Substitutions in an antibody Fv directed at a clostridial DUF2442 protein

The starting design is an antibody Fv modelled against a DUF2442 domain-containing protein from Clostridia. All structures and outcomes here are model predictions, untested by experiment. Numbering runs sequentially along each chain rather than by an antibody scheme.

Target sequence: MIHMVPRPKEVKALEDYCLQVFFENGETKIYDMSALLEMPFYSKLKNKSLFNTVKVKDITLEWATGQDICPDELYNNSRSF

Starting design: VH: QVQLVQSGAEVKKPGSSVKVSCKASGGTFSDLVISWVRQAPGQGLEWMGWIIAIDGKTNYAQKFQGRVIITADESSNTAYMELNSLKSEDTAVYYCAKDRTVRTVDGGLFYLWYFDIWGQGTMVTVSS VL: DIVLTQTPLSLPVSLGDQASISCRSSQSALDSFGRLNLHWYLQKPGQSPKLLIYKVFLLASGVPDRFSGSGSGTDFTLKISRVEAEDLGVYFCSQVNDNNLITFGAGTKLELK

Computed backbone of the complex, before any changes:
């Protein structure tokens, strides 16, 4: 509850399982999804067609197959470029 | 696909300098980051430094700081590595290698720092 | 700076054996920006190194699925389920630090008994 991270407003899938995320605070950051792909919950997203279905939903991102990502994970582990 | 072709083998005397070229083809040169990695006979790989072609920014391993100069020439699509004050210990094969980059939607580049394309290597022999 | 320790330095095998190569790092492969920054290269005799595995476990293009990478934190492993003749050579791990400086391990030579 102490932390309020910025919310995503737009996302674009890039090569090498990277996401370009546009945050409501005006920041644009790159999130590298690769670490999550080892987990069974996310492993389907190695398929690029499924990976590319990512969209902003509410306070985070969601894929067409139902995966989402923790908002804190997304913001705190993405990198300005 | 990007290809990297290096200049030919060189034999040098101690105290002299060598300048090895690395010509890129098959892509956009300004998008490239080129590292130089050397391998002494029978030894492992030793990273020397990299250059970001678009702005000429470099970074060098501490061991080579002050002796190595890495440059890039967009007009010829060529990166160069110059090693000064050569010693017999500098006898090695010198490789150039391309960093994997990802283009962002606004036309920028994101660098991943692993080498997906390697040149064929240039043998530099420093004879005592 | 990062220190990468590969074991063993030499791994004699027969064709068809399983092979396992270790790389231990002084720093986590998940950097302060969330990137997996440990990679594997194979240098076959007389050739330039080639990318084999990137981001700990992702196979480079054209790499057969008998290769796998695994690990977390500071301990990483490359495995070959059944060694073939084209797999012989020297395997190097690499890692990049937060200042974009690259380190290679000393290498593991995979060779026939």
């Amino acid at each position: 509850m102490i932390h309020m991270v910025p919310r995503p407003k737009e996302v674009k899938a890039l090569e090498d399982y990277c996401l370009q995320v546009f945050f409501e605070n005006g920041e644009t950051k790159i999130y590298d999804m690769s670490a999550l792909l080892e987990m069974p919950f996310y492993s389907k997203l190695k398929n690029k067609s499924l990976f590319n279905t990512v969209k902003v939903k509410d306070i985070t991102l969601e894929w067409a197959t139902g995966q989402d990502i923790c908002p804190d994970e997304l913001y705190n582990n993405s990198r300005s470029f | 696909q990007v290809q990297l072709v290096q200049s030919g083998a060189e034999v040098k005397k101690p105290g002299s300098s060598v300048k090895v070229s690395c010509k890129a083809s098959g892509g956009t040169f300004s998008d490239l980051v080129i590292s130089w990695v050397r391998q002494a006979p029978g030894q492992g790989l030793e990273w020397m430094g990299w250059i970001i072609a678009i702005d000429g920014k470099t970074n060098y391993a501490q061991k080579f700081q002050g002796r190595v100069i890495i440059t890039a020439d967009e007009s010829s699509n060529t990166a160069y590595m110059e090693l000064n004050s050569l010693k017999s210990e500098d006898t090695a094969v010198y490789y150039c290698a391309k960093d994997r980059t990802v283009r962002t939607v606004d036309g920028g580049l994101f660098y991943l720092w692993y080498f997906d394309i390697w040149g064929q290597g240039t043998m530099v022999t420093v004879s005592s | 700076d990062i220190v990468l320790t590969q074991t063993p330095l030499s791994l004699p095998v027969s064709l068809g054996d399983q092979a396992s190569i270790s790389c231990r790092s002084s720093q986590s492969a998940l950097d302060s920006f969330g990137r997996l920054n440990l990679h594997w290269y194979l240098q076959k005799p007389g050739q330039s190194p080639k990318l084999l595995i990137y981001k700990v476990f992702l196979l480079a293009s054209g790499v057969p699925d008998r290769f796998s990478g695994s690990g977390s934190g500071t301990d990483f492993t490359l495995k070959i389920s059944r060694v073939e003749a084209e797999d012989l050579g020297v395997y190097f791990c690499s890692q990049v630090n937060d200042n974009n400086l690259i380190t290679f391990g000393a290498g593991t030579k995979l060779e026939l008994k």

The heavy chain meets the target through CDR-H3. Its Arg100 forms salt bridges with target Glu15 and Asp16, while its Val102, Thr104, Val105, Phe110, Leu112 and Tyr114 spread over that acidic patch and the neighbouring strands. Light-chain CDR-L2 lies against target Tyr17, Asp32, Ser34 and Glu38, and CDR-L1 reaches target Ala35 and Arg79. The best design at each point is the parent sequence for the next candidate.

The first candidate has, in the heavy chain, isoleucine in place of Asp31, phenylalanine in place of Ile52 and tyrosine in place of Phe110. Only Phe110 has steady contacts, with target Cys18, Ile30 and Arg79. This variant is predicted to bind less avidly than the parent sequence. No reliable pose emerges, so contacts cannot explain the loss.

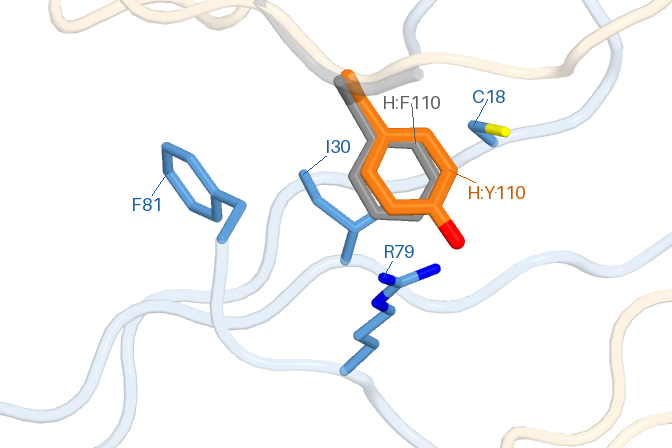
Tyrosine (orange) in place of heavy-chain Phe110 (gray), with target Cys18, Ile30, Arg79 and Phe81 (blue). Only one of the repeated predictions is pictured each time, with dashes for its possible hydrogen bonds; the discussion ignores those that don't recur across predictions.

Next, the heavy chain takes isoleucine in place of Asp106, asparagine in place of Phe110 and isoleucine in place of Leu112. Asp106 grazes target Gln20 and Phe81, and Leu112 rests on target Asp16. Predicted affinity stands below that of the parent sequence. The pose is uncertain, though a small polar amide may cover target Ile30 poorly.

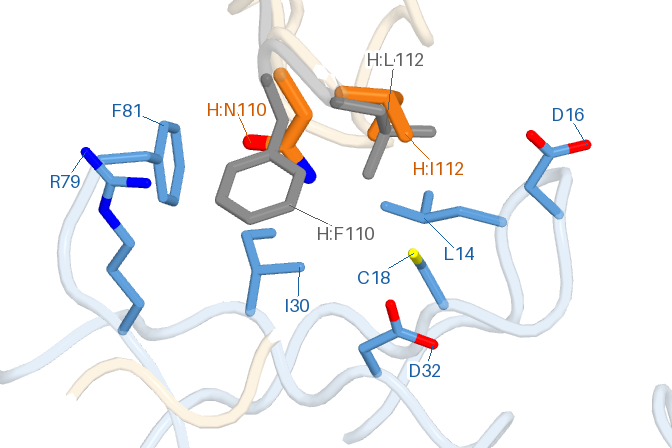
Heavy-chain Asn110 and Ile112 laid onto the parent pose, with target Asp16, Cys18 and Ile30.

Another change brings tyrosine in place of heavy-chain Arg100, glutamine in place of heavy-chain Phe110 and serine in place of light-chain Leu58. The old residues meet the target's acidic patch, Ile30 surface and Tyr17, respectively. The computed outcome for binding is a decline. With no dependable structure, lost charge pairing and lost hydrophobic cover are both possible causes.

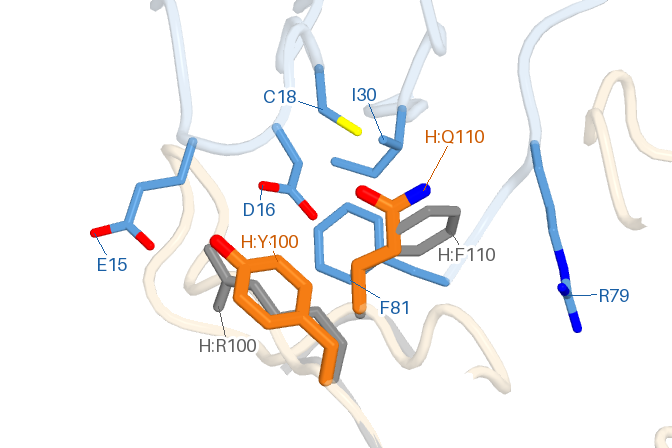
Heavy-chain Gln110 and Tyr100 laid onto the parent pose, with target Glu15, Asp16 and Ile30.

Histidine in place of heavy-chain Asp106 comes with methionine in place of light-chain Leu36 and arginine in place of light-chain Lys55. Leu36 touches target Ser34 and Ala35. Lys55 pairs with target Asp32 and hydrogen-bonds to Ser34 and the Asp16 backbone. The variant is expected to bind less avidly than the parent sequence. Its placement is unresolved, but arginine, despite keeping the charge, may not fit the lysine's polar network.

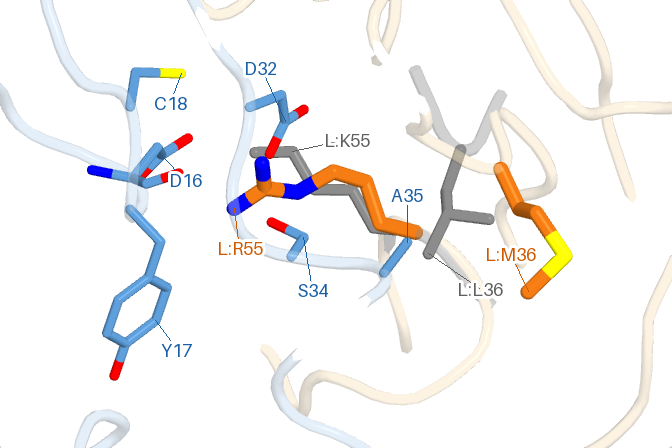
Light-chain Arg55 and Met36 laid onto the parent pose, with target Asp16, Asp32, Ser34 and Ala35.

The next candidate has glycine in place of heavy-chain Leu112, asparagine in place of light-chain Lys55 and tyrosine in place of light-chain Phe57. The old side chains meet target Asp16, Asp32 and Glu38, respectively. Modelled affinity falls below that of the parent sequence. No pose is trustworthy, although asparagine's inability to form a salt bridge with target Asp32 may contribute.

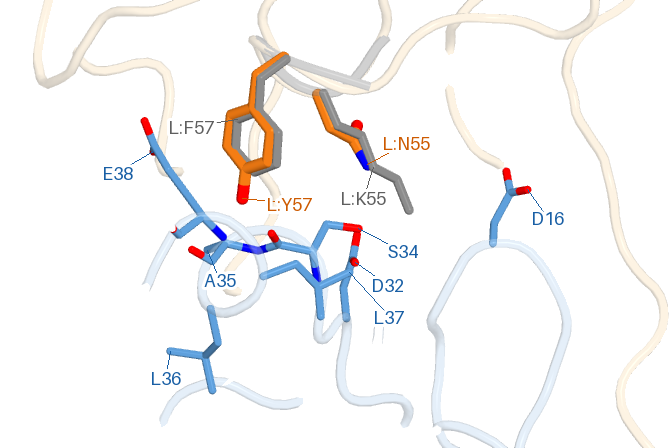
Light-chain Tyr57 and Asn55 laid onto the parent pose, with target Asp32, Ser34 and Glu38.

The binder then receives isoleucine in place of heavy-chain Leu109, tyrosine in place of light-chain Phe57 and asparagine in place of light-chain Leu58. Leu109 has no steady partner, while the others lean on target Glu38 and Tyr17. The predicted result is a decline in binding. The complex is poorly defined, but asparagine may suit the target Tyr17 ring less well than leucine.

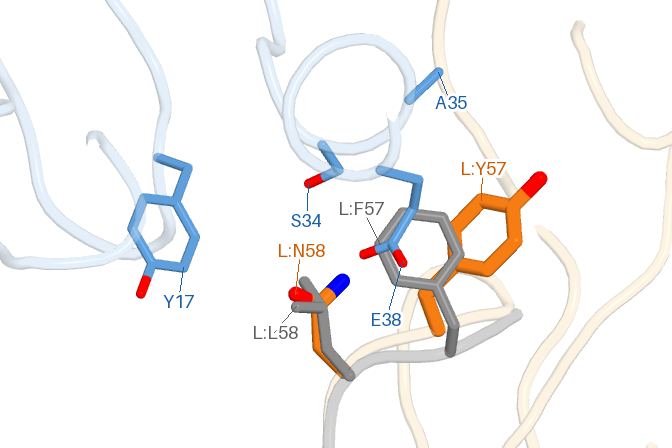
Light-chain Tyr57 and Asn58, with target Tyr17, Ser34 and Glu38.

Alanine in place of heavy-chain Val102 joins aspartate in place of light-chain Leu36 and phenylalanine in place of light-chain Tyr54. Val102 covers target Leu14 and Glu15, Leu36 meets target Ser34 and Ala35, and framework Tyr54 brushes target Asp16. This variant is predicted to bind less avidly than the parent sequence. It has no convincing pose. Alanine may leave a gap, or the aspartate may sit badly near the target's acidic residues.

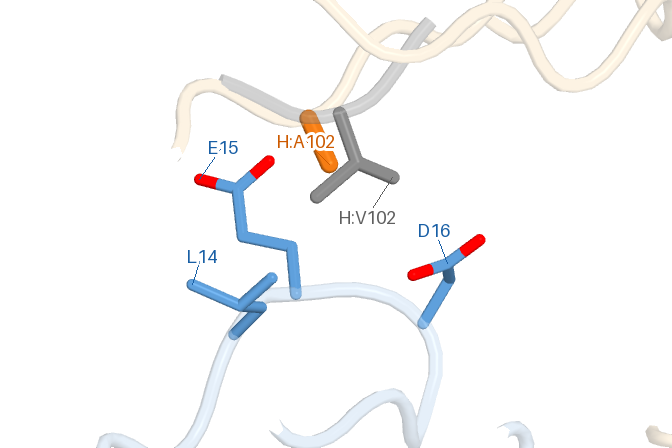
Alanine in place of heavy-chain Val102, with target Leu14, Glu15 and Asp16.

The heavy chain now takes serine in place of Phe29, tyrosine in place of Phe110 and isoleucine in place of Phe115. Only Phe110, on the target's Ile30 surface, makes steady contact. Predicted affinity stands far above that of the parent sequence, and this candidate becomes the parent. Tyr110 lies against target Ile30 and Phe81, and light-chain Leu36 leaves target Ser34. The same tyrosine appears in the first candidate, so its companions matter, perhaps by altering how the loops sit.

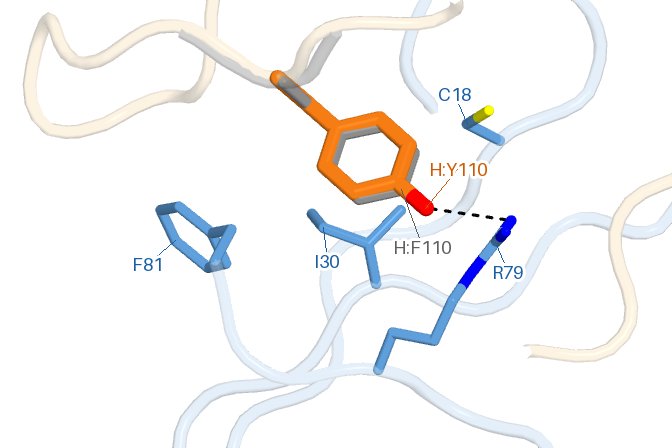
Tyrosine in place of heavy-chain Phe110, with target Cys18, Ile30, Arg79 and Phe81.

A further heavy-chain change puts lysine in place of Arg100, lysine in place of Val102 and arginine in place of Tyr114. The old residues line target Leu14 to Asp16, with Tyr114 hydrogen-bonding to Asp16. The computed outcome is a large decline in binding. No clear pose results, but the acidic patch seems to need more than added positive charge.

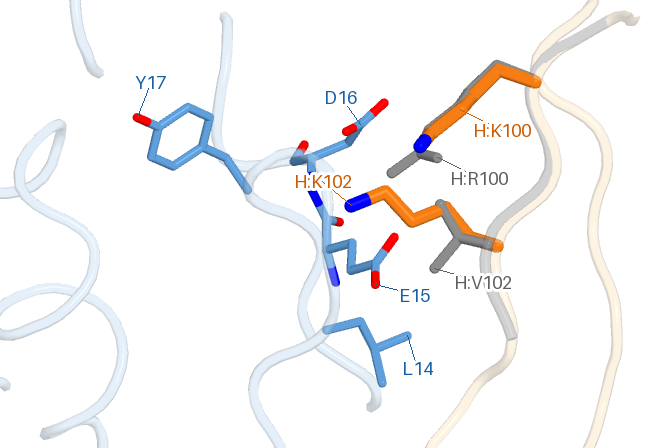
Heavy-chain Lys102 and Lys100 laid onto the parent pose, with target Leu14, Glu15 and Asp16.

Methionine in place of heavy-chain Thr104 accompanies histidine in place of heavy-chain Tyr114 and tryptophan in place of light-chain Phe57. Thr104 touches target Gln20 and Phe81, Tyr114 bonds to target Asp16, and Phe57 now meets target Leu37 and Glu38. The variant is expected to bind far less avidly than the parent sequence. Its geometry is uncertain, though the shorter histidine may fail to reach target Asp16.

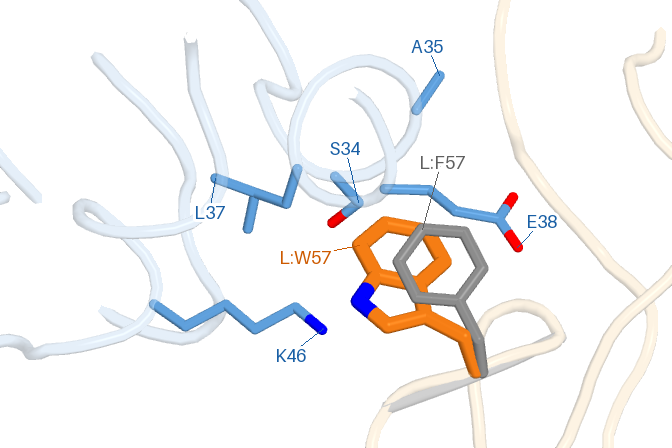
Light-chain Trp57 laid onto the parent pose, with target Leu37, Glu38 and Lys46.

The next candidate has isoleucine in place of heavy-chain Leu109, isoleucine in place of light-chain Arg35 and glycine in place of light-chain Asn100. Leu109 skims target Phe81, Arg35 sits near the like charge of target Arg79, and Asn100 has no steady contact. Modelled affinity stands above that of the parent sequence, and all three substitutions carry forward. Ile35 rests on target Asp32, and light-chain Asp31 gains a salt bridge with target Arg79, while Ile109 and Gly100 add no contacts. Relief of repulsion plausibly outweighs what is lost: heavy-chain Tyr110 leaves target Phe81, light-chain Leu36 leaves target Ala35, and light-chain Lys55 releases the target Asp16 backbone.

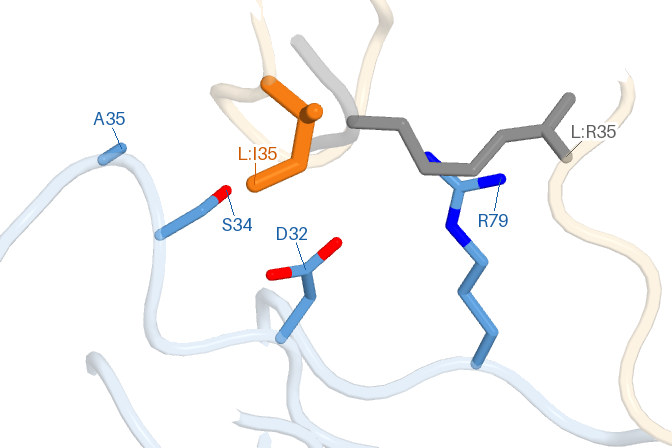
Isoleucine in place of light-chain Arg35, with target Asp32 and Arg79.

The binder next receives lysine in place of heavy-chain Val105, glutamine in place of light-chain Asp31 and proline in place of light-chain Leu58. Val105 lies on target Lys12 and Phe22, its backbone bonded to Gln20. Asp31 pairs with target Arg79, and Leu58 touches target Tyr17 and Ser34. The predicted outcome for binding is a steep decline. Without a reliable pose, repulsion from target Lys12, a lost salt bridge and a proline-distorted loop are all plausible.

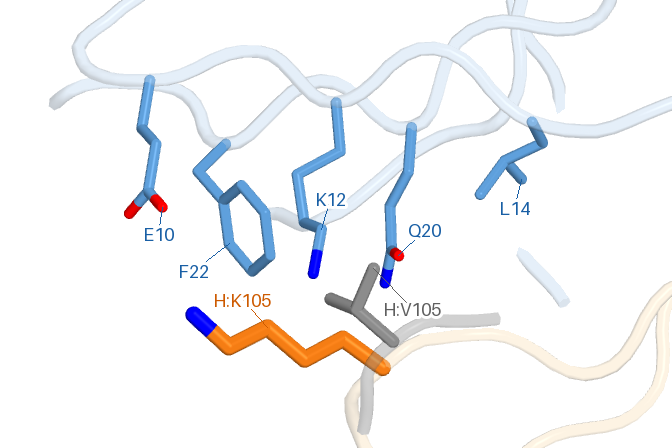
Lysine in place of heavy-chain Val105, with target Lys12, Gln20 and Phe22.

Methionine in place of heavy-chain Ile52 comes with histidine in place of heavy-chain Asp116 and proline in place of light-chain Leu101. None of the old residues steadily touches the target. The variant is predicted to bind more avidly than the parent sequence and replaces it. The new residues make no steady contact either, but heavy-chain Tyr110 regains target Phe81, suggesting an indirect effect on loop shape.

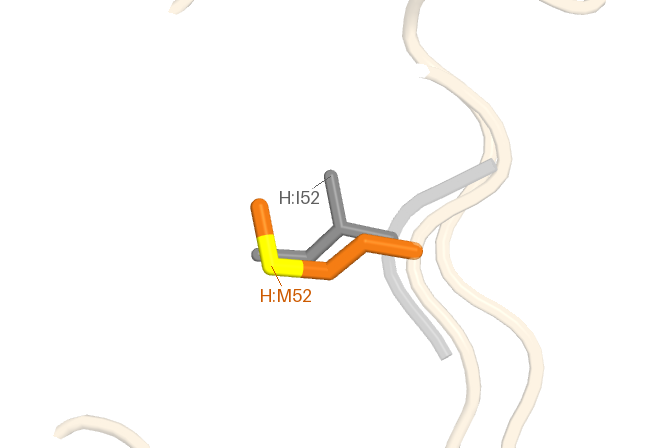
Methionine in place of heavy-chain Ile52, with no target residue near enough to draw.

Next come serine in place of heavy-chain Asp31, tyrosine in place of light-chain Phe33 and arginine in place of light-chain Ile35. This Asp31 lacks a steady partner, Phe33 lies along target Asn77, Ser78 and Arg79, and Ile35 touches target Asp32. Computed affinity stands far below that of the parent sequence. The substituted sites keep their packing, while light-chain Phe57 and Leu58 reach target Lys46 and Leu58 leaves target Ser34. Arg35 again approaches target Arg79, making repulsion the likeliest explanation.

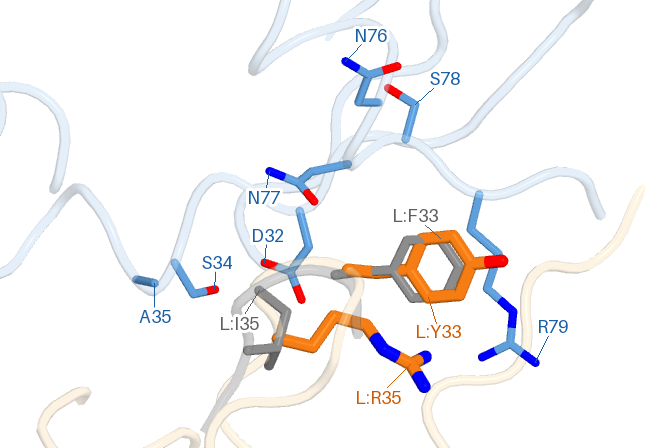
Light-chain Tyr33 and Arg35, with target Asp32, Asn77, Ser78 and Arg79.

Another heavy-chain change brings lysine in place of Arg100, lysine in place of Arg103 and leucine in place of Tyr110. Arg100 bridges target Glu15 and Asp16, Arg103 grazes target Leu14, and Tyr110 covers target Cys18, Ile30, Arg79 and Phe81. The predicted outcome for binding is essentially no change, and the parent sequence stays. Lys100 keeps the Glu15 bridge and touches Asp16, Lys103 still grazes Leu14, and Leu110 covers Cys18 and Ile30. A positive charge at 100 and hydrophobic bulk at 110 appear sufficient here.

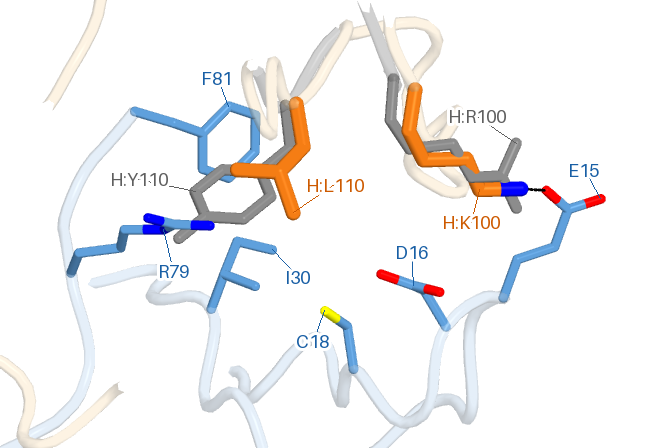
Heavy-chain Leu110 and Lys100, with target Glu15, Asp16, Cys18 and Ile30.

Tyrosine in place of heavy-chain Val105 joins glutamate in place of heavy-chain Tyr110 and histidine in place of light-chain Phe57. The old residues cover target Lys12 and Phe22, the Ile30 surface, and Glu38, respectively. The variant is expected to bind less avidly than the parent sequence. Tyr105 loses target Phe22, and Glu110 bridges to target Arg79 but gives up Cys18 and Phe81. His57 adds target Leu37 and a hydrogen bond to the Ser34 backbone. The new polar contacts apparently do not repay the lost hydrophobic packing.

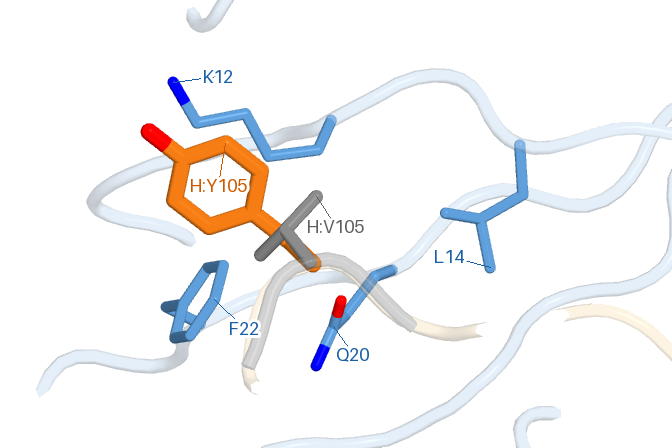
Tyrosine in place of heavy-chain Val105, with target Lys12, Gln20 and Phe22.

Another candidate has serine in place of heavy-chain Leu112, tyrosine in place of light-chain Phe33 and tryptophan in place of light-chain Phe57. The old residues touch target Asp16, Asn77 to Arg79, and Glu38, respectively. Predicted affinity is about level with that of the parent sequence, which is retained. Ser112 hardly reaches Asp16, Tyr33 keeps its contacts, and Trp57 adds target Ala35 and a bond to the Ser34 backbone. Heavy-chain Asp106 gains a hydrogen bond to target Gln20, while heavy-chain Tyr110 loses target Phe81. Gains and losses may cancel, and the result suggests that Tyr33 and Trp57 are not the main causes of the earlier large declines.

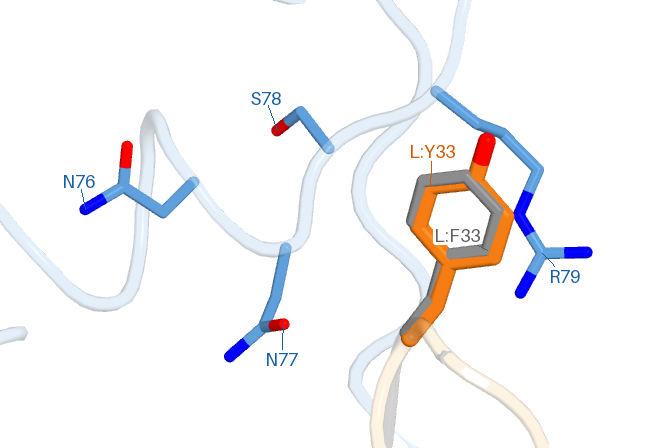
Tyrosine in place of light-chain Phe33, with target Asn77, Ser78 and Arg79.

The best design carries heavy-chain Ser29, Met52, Ile109, Tyr110, Ile115 and His116 with light-chain Ile35, Gly100 and Pro101. It is predicted to bind far better than the start, with moderate confidence in its interface.

Final design: VH: QVQLVQSGAEVKKPGSSVKVSCKASGGTSSDLVISWVRQAPGQGLEWMGWIMAIDGKTNYAQKFQGRVIITADESSNTAYMELNSLKSEDTAVYYCAKDRTVRTVDGGIYYLWYIHIWGQGTMVTVSS VL: DIVLTQTPLSLPVSLGDQASISCRSSQSALDSFGILNLHWYLQKPGQSPKLLIYKVFLLASGVPDRFSGSGSGTDFTLKISRVEAEDLGVYFCSQVNDNGPITFGAGTKLELK

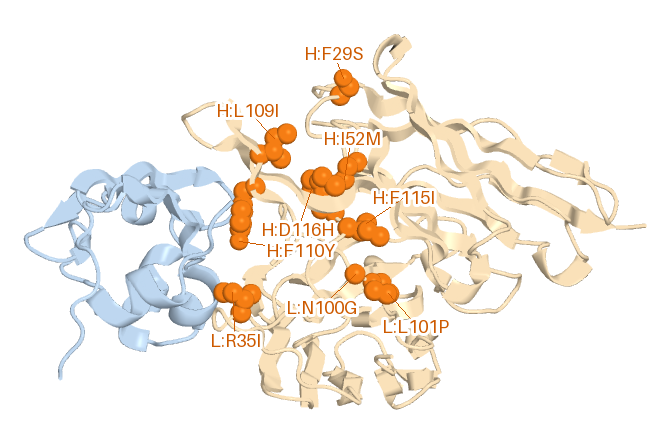
The whole final complex, with the target pale blue, the binder pale orange and side chains that differ from the start as orange spheres.

The predictions favor a heavy-chain CDR-H3 with arginine or lysine at 100 facing target Glu15 and Asp16, and tyrosine at 114 hydrogen-bonding to Asp16. They favor compact side chains at heavy-chain 102, 104 and 105 along the target strands, and hydrophobic bulk, such as tyrosine or leucine, at 110 over target Cys18 and Ile30. In the light chain, they favor lysine at 55 for target Asp32, aromatic rings at 33 and 57, and leucine at 58 against target Tyr17. Target Arg79 is best met by light-chain Asp31 and Asp98, which form salt bridges with it in the final model, and by an uncharged residue at light-chain 35. Positions without direct contact also seem to matter.

Because every substitution comes with others, these preferences are inferences. The predictions argue against arginine at light-chain 35, lysine at heavy-chain 102 or 105, and amide or acidic side chains in place of the hydrophobic cover at heavy-chain 110.